# Reading a minibinder's interface with an SbsA Ig-like protein

The target is an SbsA Ig-like domain-containing protein from Acidobacteriota: MKRLLLVLVATAASVSAQTAARRATNLAALLAYPAFYHGRPIVLIGNVTTDQNGRARVSDDNGSVRLVLKNSAPDGLDEIRGEFWDISRMKPDDPRFSTYDLRKTFELDPDGPWPRSGEVTAIVVTAVRPATPPPAPSIRAIVLNPTRYIDQKVTISGQYSGRNLLGDLPEAPAKSRYDFVLRSADAAIWVINMRPKGKDFDLALDARIDTNRWLTLRGTVQHGRGLQWLDAEAGTLALAKPPAETPAEEPVRVPAGPPPEVVFSTPTEDETDVSTTTSVRVQFSRDIDPATLKGHVKASYVQAQSKERGEPDTPPINFTTQYSAATRVLEIRFAAPLERFRTIKLELLEGIAGADGQTLKPWTLTFVVGS

The starting minibinder has 66 residues: SKFTQDVKFAMRRIAYLFKENGLYTDEGQMSERNEEYLMMIIEELAERSGYDEEELYQEVMKHLRK

Computed backbone of the complex, before any changes:
Amino acid sequence: MKRLLLVLVATAASVSAQTAARRATNLAALLAYPAFYHGRPIVLIGNVTTDQNGRARVSDDNGSVRLVLKNSAPDGLDEIRGEFWDISRMKPDDPRFSTYDLRKTFELDPDGPWPRSGEVTAIVVTAVRPATPPPAPSIRAIVLNPTRYIDQKVTISGQYSGRNLLGDLPEAPAKSRYDFVLRSADAAIWVINMRPKGKDFDLALDARIDTNRWLTLRGTVQHGRGLQWLDAEAGTLALAKPPAETPAEEPVRVPAGPPPEVVFSTPTEDETDVSTTTSVRVQFSRDIDPATLKGHVKASYVQAQSKERGEPDTPPINFTTQYSAATRVLEIRFAAPLERFRTIKLELLEGIAGADGQTLKPWTLTFVVGS
Amino acid sequence: SKFTQDVKFAMRRIAYLFKENGLYTDEGQMSERNEEYLMMIIEELAERSGYDEEELYQEVMKHLRK
Repeated sequence: MKRLLLVLVATAASVSAQTAARRATNLAALLAYPAFYHGRPIVLIGNVTTDQNGRARVSDDNGSVRLVLKNSAPDGLDEIRGEFWDISRMKPDDPRFSTYDLRKTFELDPDGPWPRSGEVTAIVVTAVRPATPPPAPSIRAIVLNPTRYIDQKVTISGQYSGRNLLGDLPEAPAKSRYDFVLRSADAAIWVINMRPKGKDFDLALDARIDTNRWLTLRGTVQHGRGLQWLDAEAGTLALAKPPAETPAEEPVRVPAGPPPEVVFSTPTEDETDVSTTTSVRVQFSRDIDPATLKGHVKASYVQAQSKERGEPDTPPINFTTQYSAATRVLEIRFAAPLERFRTIKLELLEGIAGADGQTLKPWTLTFVVGS
Repeated sequence: SKFTQDVKFAMRRIAYLFKENGLYTDEGQMSERNEEYLMMIIEELAERSGYDEEELYQEVMKHLRK
């Protein structure tokens, strides 16, 4: 008992703190998409009030969300930083219920049904400051204070993200197949009524090859169902340079999450009739430190049934790897077509680690090449 | 499988992102706007790959329902 308890405590204490990118948002978005925002560091602007029992809320015309604070917050229009929780997505034995006294705070009935999604929500506050007027239109300014910009024409710049390829937004406006996302700092916005192409560029909508490109455009800010988007003005889309001097917001430190895992691969385990010209793609659950991949990926033919004497040597398999942090996908490309009717073994060896230093459990894939 | 590895990967990744981002909920629900969004992505995949849109949709839904 003591050894098991000590191991659990030591494991929790020894896990590196993770950083997570903060997401700029607003109350309309939080209230509309509680599942998307659950467990995410966020920043928003809203009116803070505290009742006679010390309960604080942030509110605007769209509604309100409870605030869990260690100290009092000033009433009035504030910029709030914290982590958004949808209680329905927490397990009943989560230690945070004791740490933040959530059962008492939200008057949860111990004999009642567990809350449904969005029914009981909170922001666990890390910082509160009086809101500062926005200096100029930007993706972030629009997202934080949408009522200021709705129906106005703005010029913005952002990094191309295709059809929400990075998962920045919970829902699409669904106006056309050419709608795309721009992001800047911790904020993202949809662009409608424009194809992502111009004089010297034609950006891919469903591939990440173009996600390092910056664009500028003029458009009218529109909104619906907690989202904002730009209705683009024809002829205004152009390539842009990244902002030279925008300070990056420091990542929020959070308790370390679980170790990285392989979520899926193609080919899949024991897949047969695989093409001789296939590549292998591996999706990770968390970002991998690419330096740890070197020397830790192996590919080989599984030896066929033993022949007696004269068994041919197993030929080596030469390959290259390419890892994309944006997608958390490792691609293994073979230097030559694979031998027909052979079984391939691909191994991710011990030593591969996530960006936070947590190790990937060794992983193996086998598949059979067809004709 | 009748799908190429590139198309299989695309379908698995679409399903993964929809789950990871909460567009398809743990209760097996998806808003009308997110269903329209999914259909637009699948339509593009069908055009680029030459596979039947309905077949691609059904395969993605298999991955979502797991």

Binder helix 1 lies against target strands bearing Phe264, Arg281 and Gln283. Helix 2 meets target loops bearing Arg163, Glu171, Arg177 and Asp206. All structures and binding effects here are computed, and none is measured.

Each design mutates the best binder so far, called the reference, and its mutations carry forward only if it becomes the new reference.

## The strand face and neighboring loops

Problem: Binder Arg12 rests against target Phe264. What does R12M do?

Solution: Predicted affinity is higher, and this design becomes the reference. Met12 keeps target Phe264 and adds Thr268. A flexible, uncharged chain probably suits this aromatic surface.

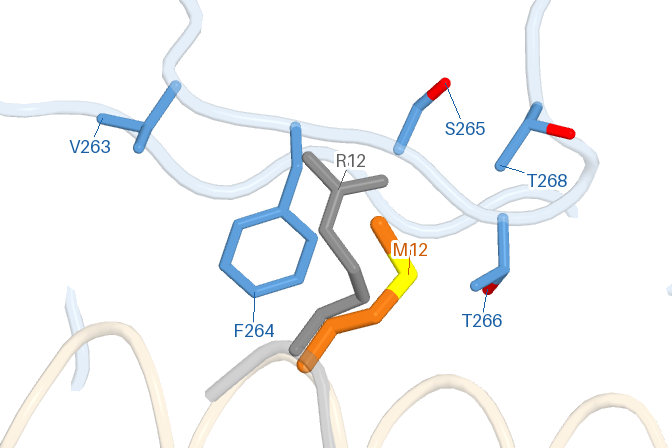
R12M near target Phe264 and Thr268, with the old side chain gray, the new one orange and target residues blue. Each close-up shows one of several predicted models, with close polar atoms joined by dashes; the description keeps to bonds found in a majority of the models.

Problem: Binder Tyr16 covers target Val263, Phe264 and Gln283. Leu17 has no steady partner, while Glu20 and Glu36 graze target Arg328 and Ala174, respectively. What follows from Y16R, L17F, E20A and E36Q?

Solution: Computed binding goes down sharply, and no reliable placement emerges. Trading a packed ring for a charge at position 16 is a plausible cause, though four mutations share the blame.

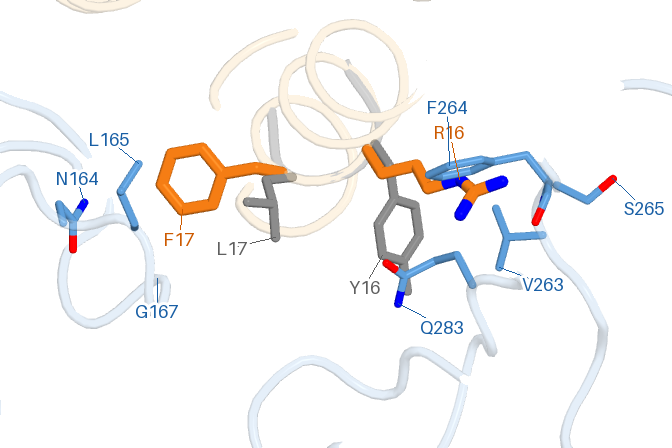
Y16R and L17F laid onto the reference pose, near target Leu165, Val263, Phe264 and Gln283.

Problem: On helix 2, Met40 lies against target Ala174, Ser176 and Arg177. Does M40F change anything?

Solution: Predicted affinity is about the same, so the reference stays. The ring meets the same residues, suggesting that this patch accepts either hydrophobic shape.

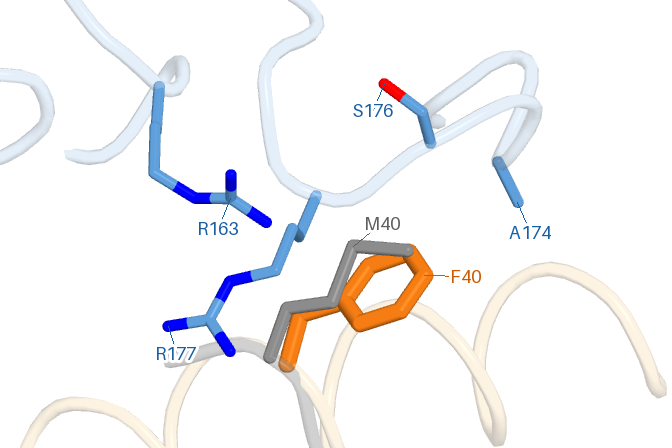
M40F beside target Ala174, Ser176 and Arg177.

Problem: Binder Lys8 pairs with target Glu271, and Phe9 sits among target Phe264, Thr266, Arg281 and Val329. Met12 touches target Phe264 and Thr268, and Tyr37 touches target Arg163 and Ala172. How do K8M, F9E, M12L and Y37I fare?

Solution: The design comes out far behind in the prediction, without a dependable bound structure. Putting a carboxylate where Phe9 is packed may be costly, but its effect is not isolated.

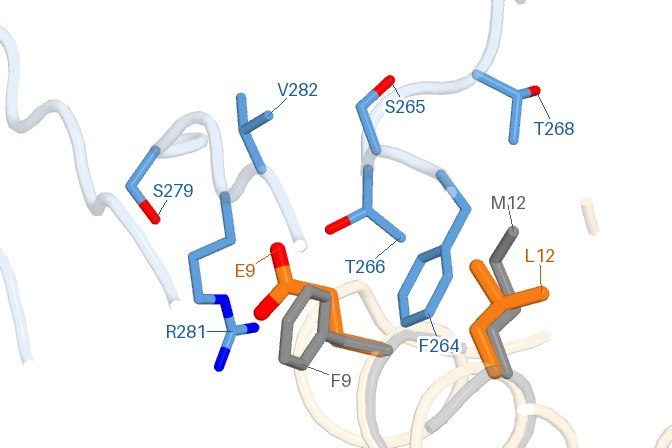
F9E and M12L laid onto the reference pose, near target Phe264, Thr266, Thr268 and Arg281.

Problem: Binder Arg13 hydrogen-bonds to target Gln283 and the Thr327 backbone. Asn34 meets target Glu171 and the Ala172 backbone, and Met40 lies along the target's Ser176 loop. What about R13F, N34A and M40F?

Solution: This is expected to be a much weaker binder. It shifts, with Phe13 reaching target Val9, Ala12 and Ala13, Ala34 losing contact and Phe40 leaving its loop. Since M40F alone is neutral, lost hydrogen bonds at 13 or 34 may contribute.

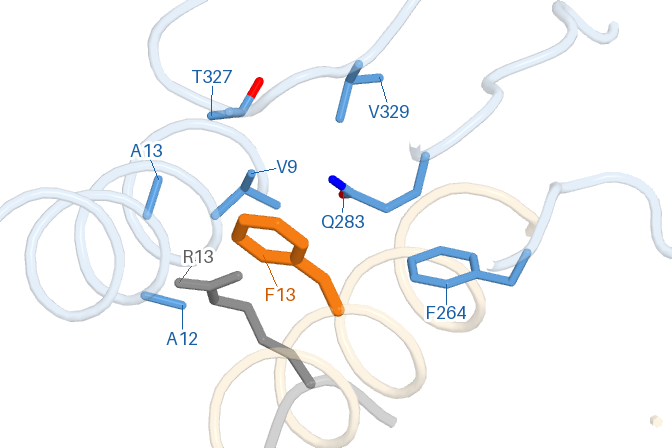
R13F with target Val9, Ala12, Ala13, Gln283 and Thr327.

Problem: Binder Ala10 and Leu17 lack steady partners, while Arg13 and Met40 have the contacts just described. What happens with A10D, R13Y, L17K and M40F?

Solution: Computed binding goes up, and all four mutations join Met12 in the reference. Asp10 forms a salt bridge with target Arg208, and Tyr13 lies against target Arg208, Gln283 and Thr327. Phe40 touches target Arg177. Lys17 sits near the like charge of target Arg328, to which binder Tyr16 gains a hydrogen bond. Engaging Arg208 with both an acid and a ring may explain the gain, though no single mutation can claim it.

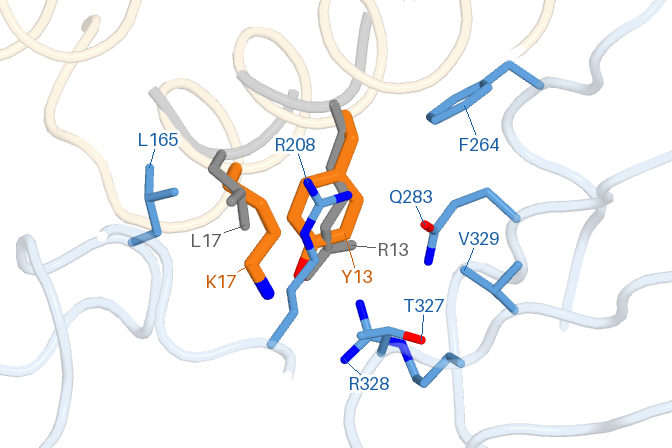
R13Y and L17K among target Arg208, Gln283, Thr327 and Arg328.

Problem: Binder Asp6 and Glu43 form salt bridges with target Arg281 and Arg177, respectively. Tyr16 covers the strands and bonds to target Arg328. Where do D6E, Y16P and E43L lead?

Solution: Predicted affinity is far lower, and the binder's placement is uncertain. Proline is the natural suspect, since it removes both the aromatic ring and a backbone hydrogen-bond donor within helix 1.

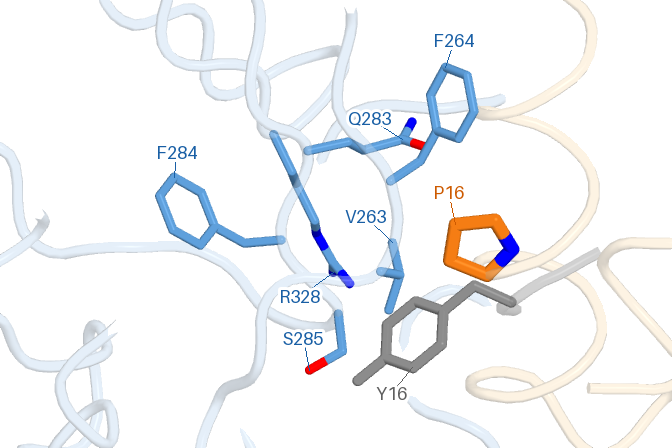
Y16P beside target Val263, Phe264, Gln283 and Arg328.

Problem: Binder Phe9 occupies its site by target Phe264. Arg33 pairs with target Glu171, bonds to target Tyr33 and touches target Ala174 and Arg225. Tyr37 contacts target Arg163, Ala172, Asp179 and Trp190. What do F9W, R33T and Y37E do?

Solution: Computed binding drops steeply. Trp9 reaches further across the strands and Glu37 pairs with target Arg163, but Thr33 keeps only packing against target Glu171. The lost salt bridge at 33 or the bulk at 9 may be responsible. Extra contacts at one position evidently guarantee little.

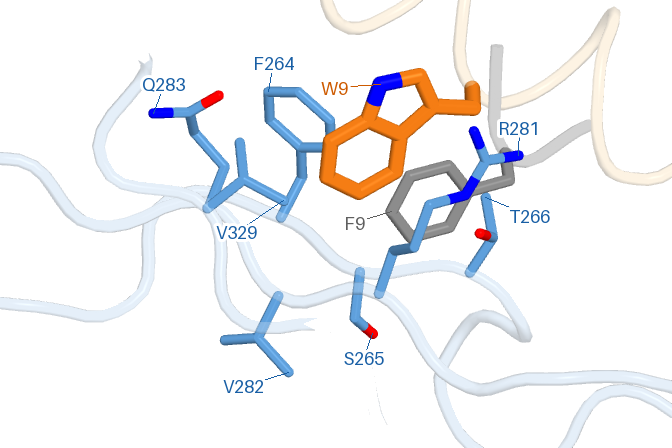
F9W among target Phe264, Thr266, Arg281, Gln283 and Val329.

Problem: Binder Tyr16 bonds to target Arg328, Leu23 touches target Pro170, and Glu44 touches target Leu205. Leu64, on helix 3, has no steady target contact. What comes of Y16F, L23Q, E44D and L64G?

Solution: The prediction is roughly level, and the reference stays. Phe16 retains the strand packing, Gln23 bonds to the target's Pro170 backbone, Asp44 keeps target Leu205, and Gly64 remains uninvolved. At position 16, the ring seems to matter more than the hydroxyl.

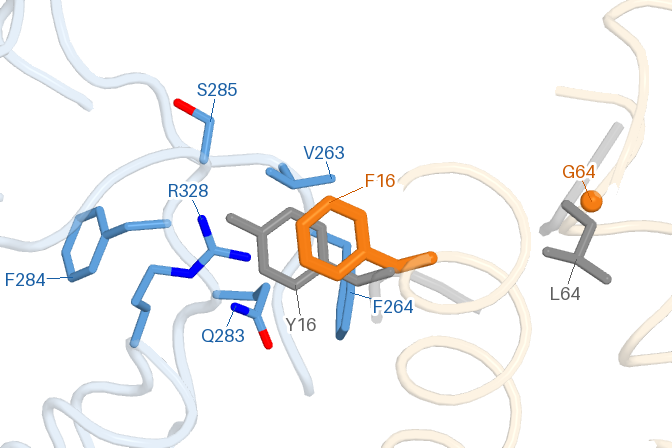
Y16F and L64G, with target Val263, Phe264, Gln283 and Arg328.

Problem: Binder Phe9 sits on the strands, Ser31 brushes target Glu171, Phe40 meets target Arg177, and Ile41 meets target Leu165. How does the design respond to F9Y, S31D, F40Y and I41F?

Solution: It falls far behind in the prediction. Tyr9 keeps the same partners, but the binder moves, Asp31 and Phe41 make no steady contact, and Tyr40 only skims its loop. Binder Asp10 loses its salt bridge. Added bulk, or an acid near target Glu171, could disturb the fit.

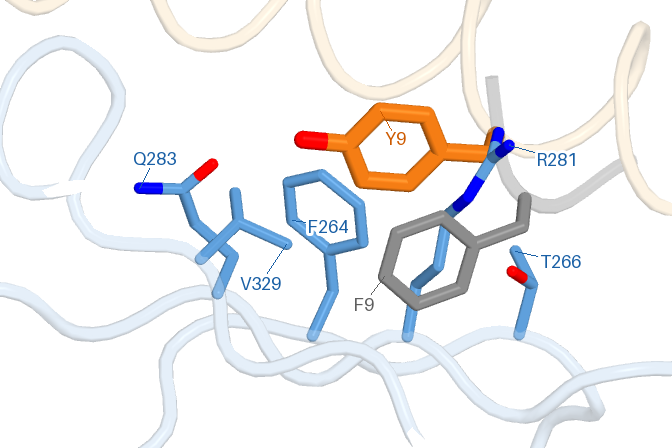
F9Y among target Phe264, Thr266, Arg281 and Val329.

## The loop around target Glu171

Problem: Binder Gln5 touches target Pro267 and bonds to target Glu271. Ser31 grazes target Glu171, the salt-bridge partner of binder Arg33. What is the effect of Q5N, S31T and R33K?

Solution: A much weaker binder is expected. In a shifted pose, Asn5 bonds to target Thr278, Thr31 loses contact, and Lys33 gives up target Glu171 while staying beside the target's positive Arg225. These conservative mutations probably alter the reach and geometry that polar contacts need.

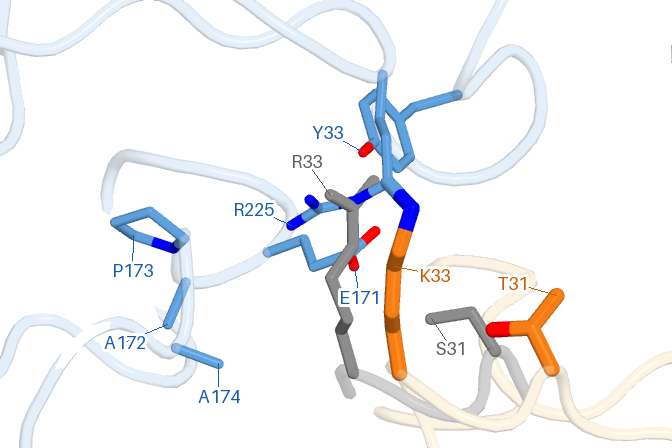
R33K and S31T near target Tyr33, Glu171 and Arg225.

Problem: Binder Lys8 pairs with target Glu271, and Asn21 contacts target Arg40, Leu165 and Gly167. Glu27 brushes target Arg89, and Phe40 rests on target Arg177. What do K8E, N21W, E27D and F40H bring?

Solution: Predicted affinity is much lower. Trp21 lies against target Phe36 and Gly167, but the binder shifts, Glu8 forms no salt bridge, and Asp27 and His40 lack steady partners. Charge reversal near target Glu271 and bulk at 21 are both plausible causes.

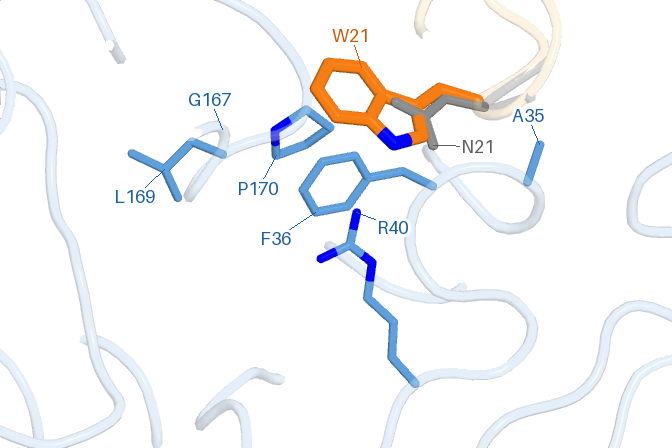
N21W near target Phe36, Arg40 and Gly167, with the old binder laid onto the new pose.

## Target Arg163 and its surroundings

Problem: Binder Tyr37 hydrogen-bonds to target Arg163 and the Asp179 backbone, and also lies against target Ala172 and Trp190. What does Y37E do alone?

Solution: Computed binding holds about steady, leaving the reference unchanged. Glu37 forms a salt bridge with target Arg163 and keeps Ala172, apparently offsetting the lost ring. This points toward F9W or R33T in the earlier design containing Y37E.

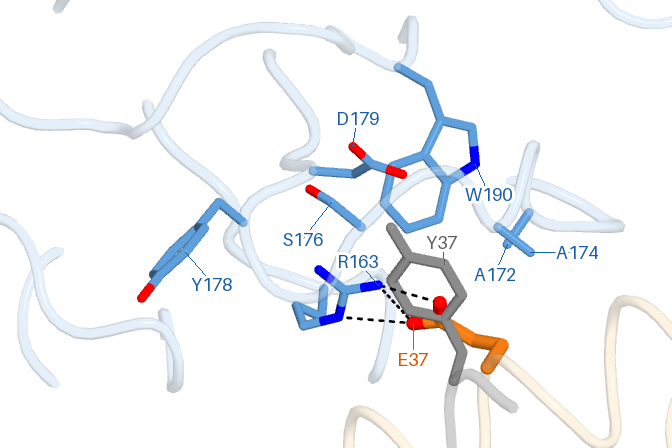
Y37E among target Arg163, Ala172, Asp179 and Trp190.

Problem: Binder Asn34 bonds to the target backbone at Pro170 and Ala172 and touches Glu171. What about N34S?

Solution: Predicted affinity is essentially unchanged, and the reference stays. Ser34 bonds to target Glu171 instead, so those backbone bonds appear dispensable here.

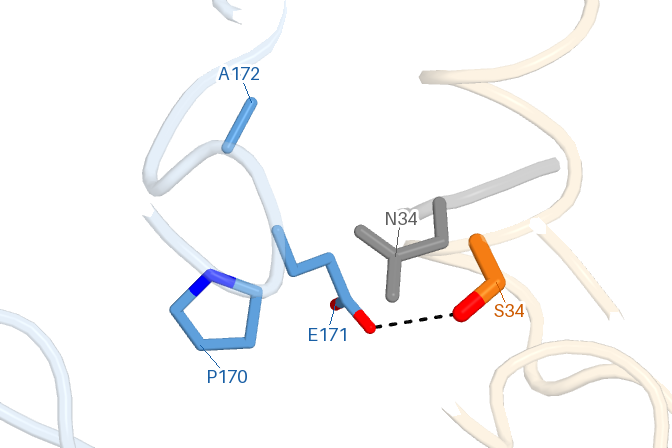
N34S beside target Pro170, Glu171 and Ala172.

Problem: Binder Asn21 bonds to target Arg40 and the Leu165 backbone, Glu36 grazes target Ala174, and Ile41 rests on target Leu165. How do N21Q, E36K and I41W compare?

Solution: The design comes out behind in the prediction. Gln21 meets target Phe36 and Gly167, Lys36 bonds to the target's Ala174 backbone, and Trp41 hardly reaches target Arg163. Binder Asp10 loses its salt bridge. Larger side chains at 21 and 41 may seat the helices less well.

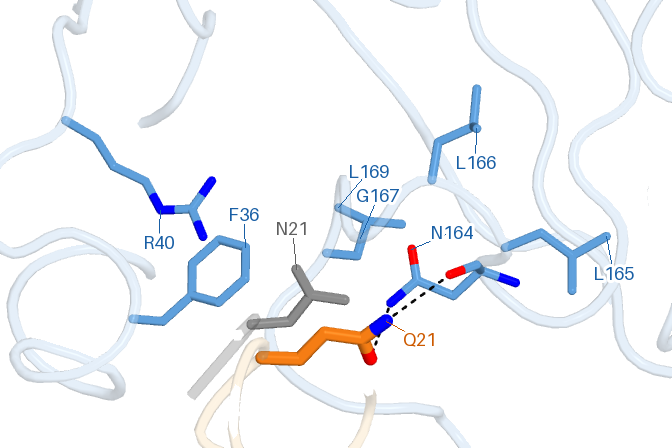
N21Q near target Phe36, Arg40, Leu165 and Gly167.

Problem: Binder Phe9 spans the strand site, Glu27 brushes target Arg89, and Arg33 links target Tyr33 and Glu171. What results from F9H, E27R and R33H?

Solution: Computed binding goes down a long way. His9 keeps only target Phe264 and Arg281, His33 bonds to target Arg225 but loses Glu171, and Arg27 approaches the like charge of target Arg116. Any of these changes could contribute.

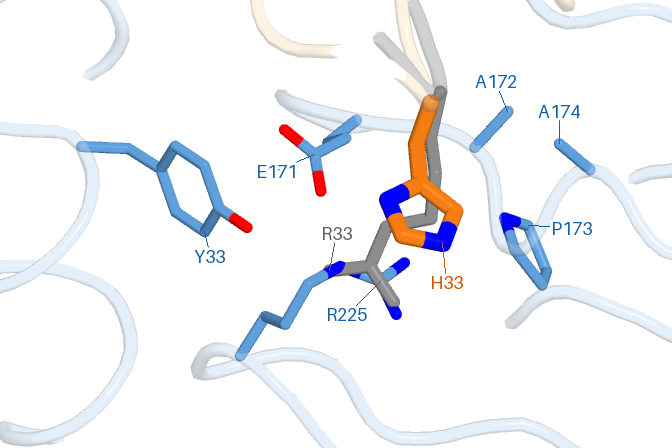
R33H near target Tyr33, Glu171 and Arg225.

Problem: Binder Leu23 touches target Pro170, Asn34 bonds to that loop's backbone, and Tyr37 lies against target Arg163 and Trp190. What happens when L23Q, N34S and Y37E come together?

Solution: The design comes out ahead in the prediction and becomes the reference. Gln23 rests on target Glu171, which Ser34 only brushes, and Glu37 pairs with target Arg163. Binder Tyr13 and Arg33 gain hydrogen bonds to the target backbone at Leu165 and Gly224, respectively. Each mutation also appears in a design with no net change, so the gain probably depends on their combination, though the contacts do not settle how.

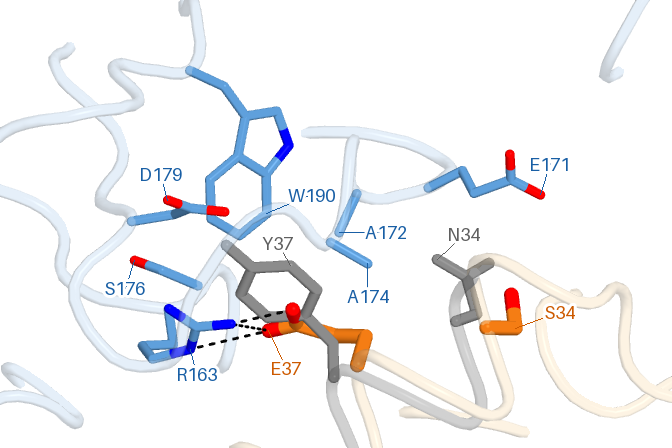
Y37E and N34S with target Arg163, Glu171, Ala172 and Trp190.

## The whole interface

The best design carries A10D, R12M, R13Y, L17K, L23Q, N34S, Y37E and M40F: SKFTQDVKFDMMYIAYKFKENGQYTDEGQMSERSEEELMFIIEELAERSGYDEEELYQEVMKHLRK

Its predicted affinity is far higher than that of the starting design, and its interface is modelled with confidence.

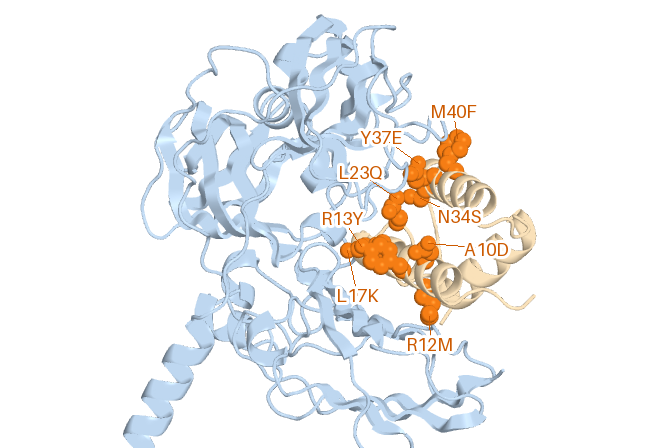
The final complex, with the target pale blue, the binder pale orange and side chains that differ from the start as orange spheres.

On helix 1, the predictions favor uncharged packing around target Phe264: phenylalanine at binder position 9, methionine at 12 and an aromatic ring at 16. They also favor the combination that places binder Asp10 and Tyr13 against target Arg208. Binder Asp6 and Lys8 flank this patch, pairing with target Arg281 and Glu271.

On helix 2, the favored design matches charges, with binder Arg33, Glu37, Glu47 and Arg48 facing target Glu171, Arg163, Arg177 and Asp206, respectively. Glu37 is favored together with binder Gln23 and Ser34, while position 40 accepts methionine or phenylalanine.

The predictions disfavor designs that replace binder Phe9 or Arg33, put proline or arginine at 16, remove the positive charge at 8, or enlarge 21 and 41. Each of these warnings comes from designs with several mutations, so it marks a risk whose individual size is unknown.